Nanobody variants against the mouse ACBD5 ACB domain

The target is the ACB domain of acyl-CoA-binding domain-containing protein 5 (ACBD5) from Mus musculus.

Target sequence: YETRFEAAVKVIQSLPKNGSFQPTNEMMLKFYSFYKQATEGPCKLSRPGFWDPIGRYKWDAWSSLGDMTKEEAMIAYVEEMKKIIETMPM

Starting nanobody (VHH), numbered sequentially rather than by an antibody scheme: EVQLVESGGRLVRTGGSLRLSCAASGFTIPPHQYGWFRQAPGKEREVVAAIKVKTGSTWHADFVKGRFTISRDNAKNTVYLQMNSLKPEDTAVYYCAALVILRGFRPETYWGQGTQVTVSS

Computed backbone of the complex, before any changes:
Amino acid sequence: YETRFEAAVKVIQSLPKNGSFQPTNEMMLKFYSFYKQATEGPCKLSRPGFWDPIGRYKWDAWSSLGDMTKEEAMIAYVEEMKKIIETMPM
Amino acid sequence: EVQLVESGGRLVRTGGSLRLSCAASGFTIPPHQYGWFRQAPGKEREVVAAIKVKTGSTWHADFVKGRFTISRDNAKNTVYLQMNSLKPEDTAVYYCAALVILRGFRPETYWGQGTQVTVSS
Repeated sequence: YETRFEAAVKVIQSLPKNGSFQPTNEMMLKFYSFYKQATEGPCKLSRPGFWDPIGRYKWDAWSSLGDMTKEEAMIAYVEEMKKIIETMPM
Repeated sequence: EVQLVESGGRLVRTGGSLRLSCAASGFTIPPHQYGWFRQAPGKEREVVAAIKVKTGSTWHADFVKGRFTISRDNAKNTVYLQMNSLKPEDTAVYYCAALVILRGFRPETYWGQGTQVTVSS
């Protein structure tokens, strides 16, 4: 799981650099939340302030994963990457 | 072009009331939220209050809670700050701000030119 997760993270990090595929905000939030859960576990931070709406969206996405294990989050990250790859134009 | 034009700032006595207005225009992407900030001489600009456009949800900083109220008139695209029980410490330039969330989760804040509020003892 860790090796597949690490590979998937590298793939996702390269997408914005290619310029041919632009992930939606929803896609970005999913990958962010699974990455944080996979590397740090459940969210322990306070919700950000009102003039940081992006931070609040990120916090909400991570907190919503609840007690999802690091292993489950790694698997979820890889599966979400596969969905994106299947929908990308060649 | 985006414009935020504040009005209503003036000299008032301690304990007085004042209402600031901010006329917003020229946004291609509707703002996610509006806010009022203030900057006193020698101090950093600080957020006073904010309102979400879609929900009308509001937030107020603790130092103004119970005294200031942000509101918005959707029909006129105007944001207000009702300021009651004013104190000399509230003396500052007040700025209207609009936050737009661009594609790629990029926040961009637009500022007005500010309106001076002076509270005398």

All structures and effects on binding described here come from computation, and none is measured in an experiment.

Candidate 1. With the starting nanobody as the reference, H32G removes a CDR1 histidine side chain that rests against target P53 and Y57. Predicted binding is much weaker. The complex cannot be modelled with confidence, so there are no new contacts to inspect. Glycine probably gives up the packing supplied by the ring, and it may also loosen the loop.

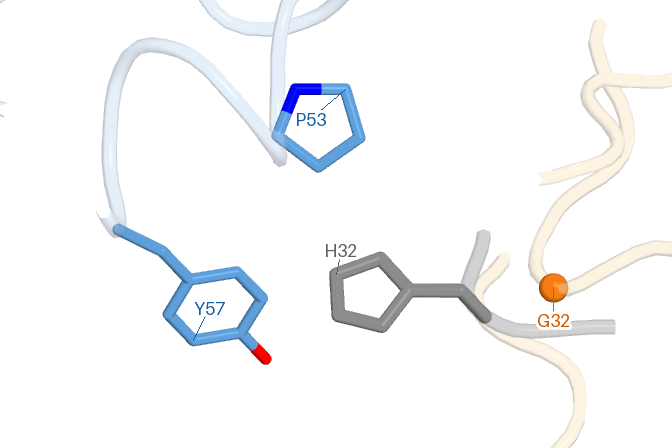
H32G beside target P53 and Y57, with the old side chain in gray, the new one in orange and target residues in blue. Here and below, any dashes link polar atoms that lie close in one sampled model; the text counts only contacts that most of the models share.

Candidate 2. Y34F takes the hydroxyl off a CDR1 tyrosine that only grazes target W51. The candidate ranks about level with the reference and is not kept. Phenylalanine makes the same marginal contact, which suggests that the hydroxyl adds little to the interface.

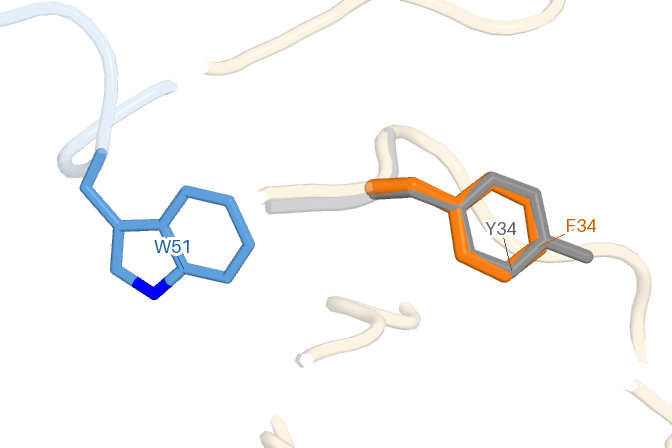
The Y34F mutation with target W51.

Candidate 3. Y34V exchanges the same tyrosine, at the fringe of target W51, for a small branched side chain. Expected affinity is essentially unchanged, and the reference stays. Valine also just brushes W51, so an aromatic ring seems unnecessary here.

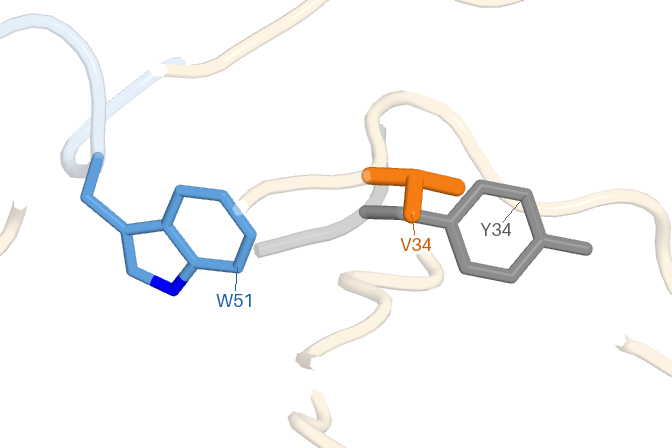
Close-up of Y34V and target W51.

Candidate 4. Y34M puts a flexible methionine in place of the tyrosine that skims target W51. Predicted binding is about the same, and the mutation is not carried forward. Methionine hardly reaches W51 either, probably because the position is too peripheral to offer useful packing.

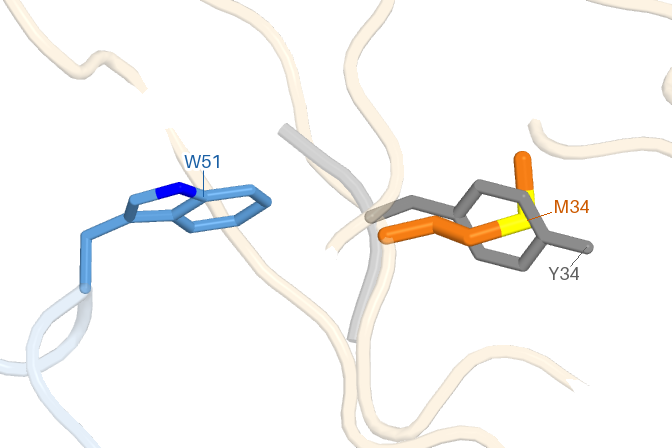
Y34M shown next to target W51.

Candidate 5. H32W enlarges the CDR1 ring that lies against target P53 and Y57. The mutation is expected to reduce affinity, and it yields no reliable model of the complex. The penalty is smaller than with glycine. One reading is that the site benefits from a ring but suits the size and polarity of histidine better than those of tryptophan.

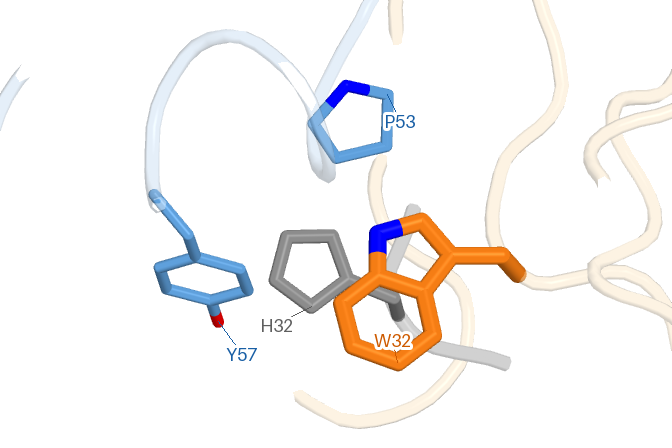
H32W with target P53 and Y57.

Candidate 6. Q33K replaces a CDR1 glutamine that hydrogen-bonds to the backbone of target F50 and packs against F50, W51 and P53. This candidate ranks far lower than the reference. Its placement on the target is too uncertain to assign contacts. Lysine probably cannot reproduce the hydrogen-bond geometry of the amide, and it brings a charge to a largely nonpolar patch.

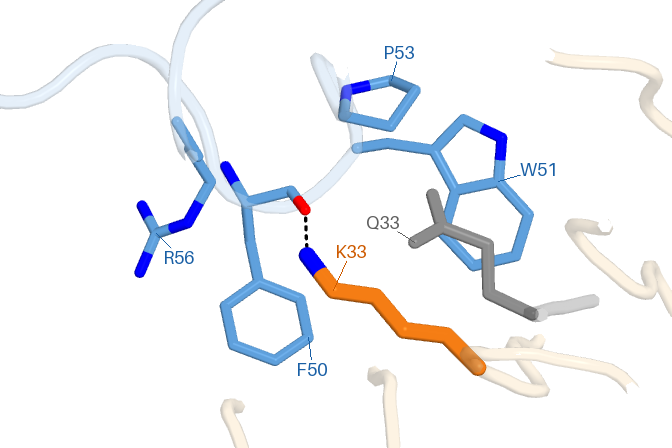
Q33K among target F50, W51, P53 and R56.

Candidate 7. A97M lengthens a CDR3 alanine whose methyl group touches target W51. Predicted binding is weaker, and no dependable bound structure emerges. In the reference, nanobody residues including F37, A50 and L99 also surround that tryptophan, so a longer side chain likely crowds the space it occupies.

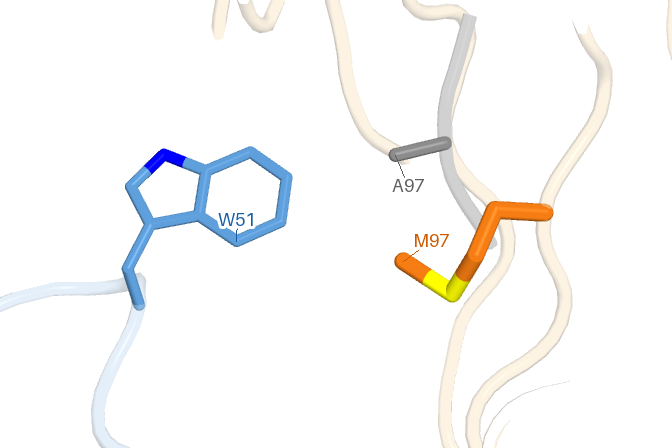
The A97M mutation beside target W51.

Candidate 8. F105L swaps an aromatic CDR3 side chain for a smaller aliphatic one. The phenylalanine contacts N25, L29, I54 and Y57 on the target's helices. The mutation is expected to enhance affinity, and this candidate becomes the reference. Leucine packs against target N25, M28, L29 and I54, and its backbone hydrogen-bonds to N25. Elsewhere in the loop, I101 now meets target Y57, L102 forms a backbone hydrogen bond to target N25, and R103 reaches target Q22. The smaller side chain may let CDR3 settle more closely onto the helices.

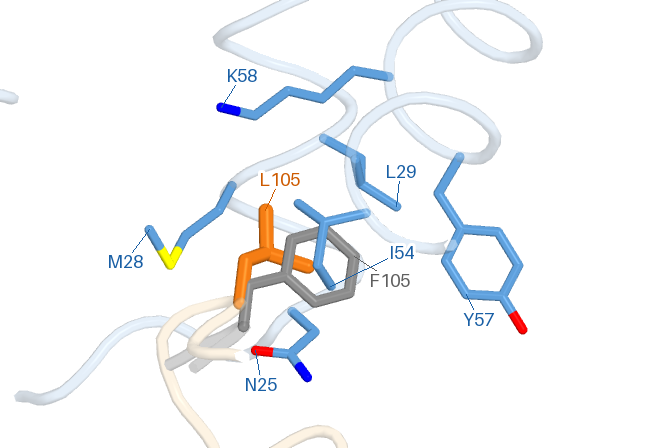
F105L with target N25, M28, L29, I54, Y57 and K58.

Candidate 9. Q33V is made on the reference carrying F105L, where the glutamine hydrogen-bonds to the backbone of target F50 and lies against W51 and P53. The candidate ranks lower. Valine packs against F50 and W51, but the hydrogen bond and the P53 contact are gone. Nonpolar contact alone apparently replaces only part of what glutamine provides.

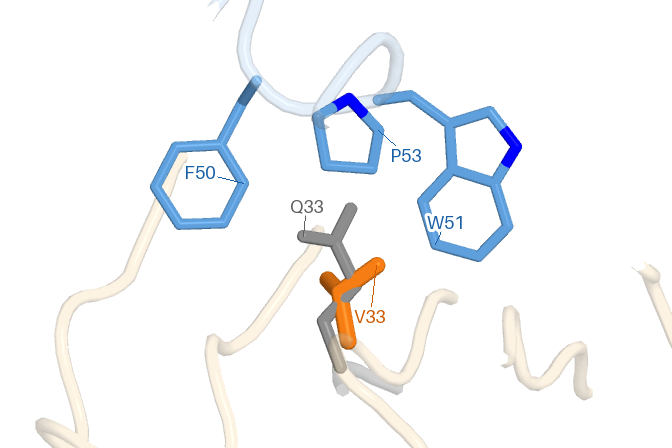
Q33V next to target F50, W51 and P53.

Candidate 10. Q33A trims the same glutamine, with its bond to the target F50 backbone and its packing against W51 and P53, to a methyl group. Predicted binding is much weaker, and the complex cannot be modelled reliably. Alanine lacks the amide and offers less surface than valine, which could explain the larger penalty.

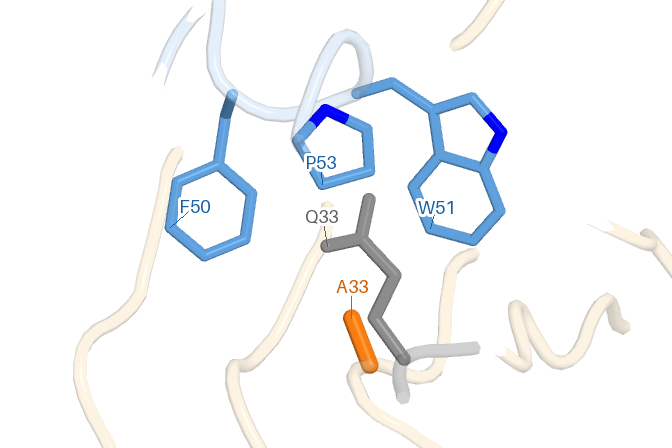
Close-up of Q33A with target F50, W51 and P53.

Candidate 11. P107S replaces a CDR3 proline that sits against target I54. This candidate ranks far higher and becomes the reference, now carrying both F105L and P107S. Serine itself scarcely touches I54, but nanobody T109 gains a hydrogen bond to target W51 and packs against it. Meanwhile, nanobody H32, R103 and L105 lose contact with target Y57, T24 and I54, respectively. Lifting proline's backbone constraint may let the loop bring T109 into a better position, although these mixed changes do not fully explain so large a gain.

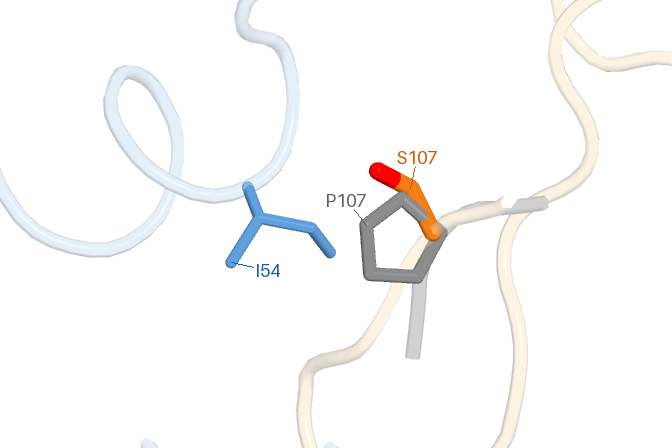
The P107S mutation with target I54.

Candidate 12. Y34D introduces a negative charge in place of the CDR1 tyrosine, which still makes only glancing contact with target W51. Expected affinity hardly moves, so the reference is retained. Aspartate is just as marginal to W51. With aromatic, aliphatic and acidic replacements all tolerated, this side chain appears to matter little to the interface.

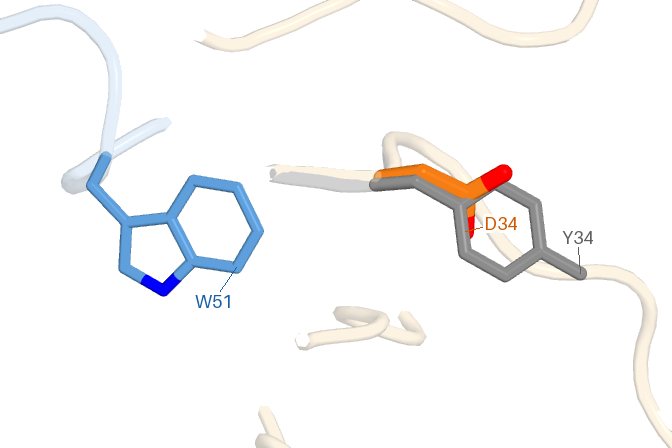
Y34D shown beside target W51.

Candidate 13. L99I shifts the branch point of a CDR3 side chain that contacts target W51 and P53. It ranks about the same as the reference and is not adopted. Isoleucine keeps those contacts, and nanobody Q33 gains packing against target P53. However, nanobody T109 loses its hydrogen bond and packing with W51, and nanobody K52 comes near the like-charged target R47. These shifts may be minor or may offset each other.

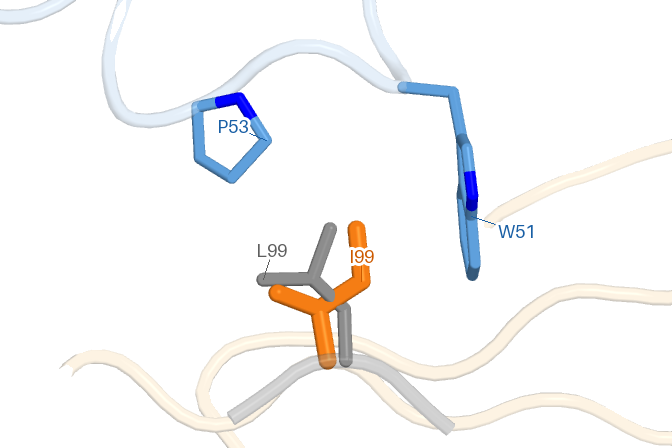
L99I with target W51 and P53.

Candidate 14. A97W places a bulky indole where the CDR3 alanine meets target W51. The mutation is expected to reduce affinity. The new tryptophan touches W51, as does nanobody V47, while nanobody Q33 and S57 pick up target P53 and F50, respectively. Yet nanobody Q33, F37 and A50 all lose their packing against W51. The added bulk seems to displace the target tryptophan from its pocket, consistent with the result for methionine.

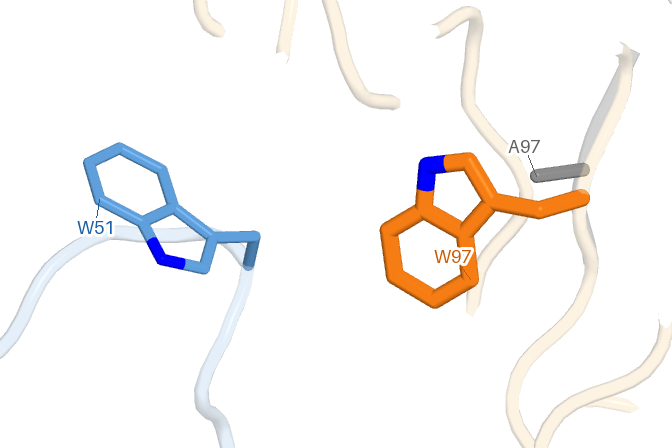
Close-up of A97W and target W51.

Candidate 15. L105Q puts a polar amide in place of the CDR3 leucine, which packs against target N25, M28 and L29 and hydrogen-bonds to N25 through its backbone. Predicted binding is far weaker. Glutamine keeps only the M28 contact, and nanobody I101 comes away from target Y57. A compact hydrophobic side chain probably anchors this part of the loop and holds its backbone within reach of N25.

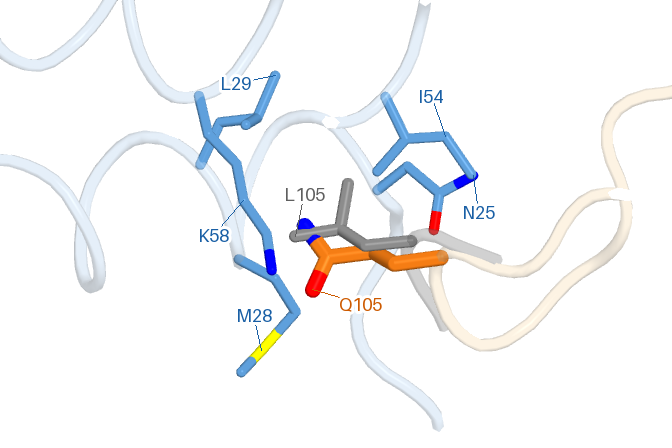
L105Q among target N25, M28, L29, I54 and K58.

Candidate 16. I51V shortens a CDR2 isoleucine that has only faint contact with target F50. The ranking shows no real change, and the reference stands. Valine is similarly remote from F50, so the deleted methyl group probably contributes little to the interface.

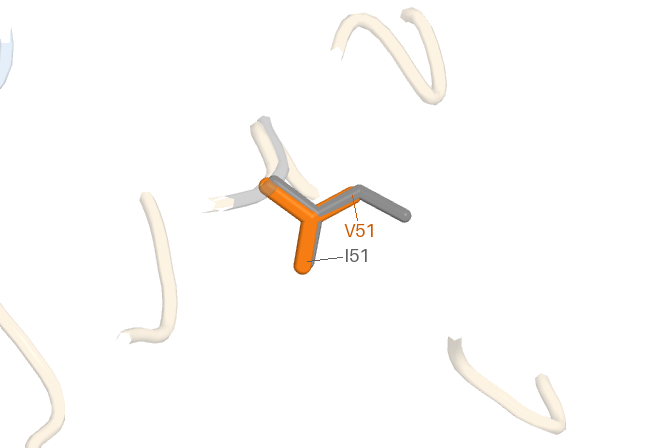
The I51V mutation, with no target residue near enough to be drawn.

The best design overall is candidate 11, which carries F105L and P107S. It ranks far higher than the starting nanobody, and its interface is predicted with moderate confidence.

Final sequence: EVQLVESGGRLVRTGGSLRLSCAASGFTIPPHQYGWFRQAPGKEREVVAAIKVKTGSTWHADFVKGRFTISRDNAKNTVYLQMNSLKPEDTAVYYCAALVILRGLRSETYWGQGTQVTVSS

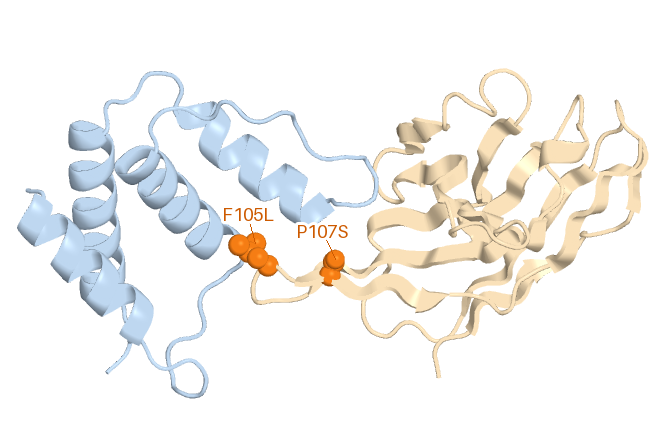
The whole final complex, with the target in pale blue, the nanobody in pale orange and the side chains changed by F105L and P107S as orange spheres.

The predictions favor a binder that encloses the target's F50 and W51 loop while laying CDR3 against the neighboring helices. Nanobody F37, A50, A97, L99 and T109 surround target W51, with T109 adding a hydrogen bond, and nanobody A50, K52 and W59 cover target F50. Position 97 does best as a small alanine, while position 99 accepts leucine or isoleucine. In CDR1, the preferred residues are glutamine at 33, which bonds to the target F50 backbone, and histidine at 32, against target P53.

On the helical side, the predictions favor leucine at nanobody position 105, packed against target N25, M28 and L29, with the backbone of nanobody L102, G104 and L105 hydrogen-bonding to N25. Nanobody I101 covers target P53, I54 and Y57, and serine is preferred to proline at position 107. The substitutions tried at nanobody positions 34 and 51 make little difference. The changes to avoid, for predicted affinity, are added bulk at 97, loss of the glutamine at 33, glycine or tryptophan at 32, and a polar side chain such as glutamine at 105.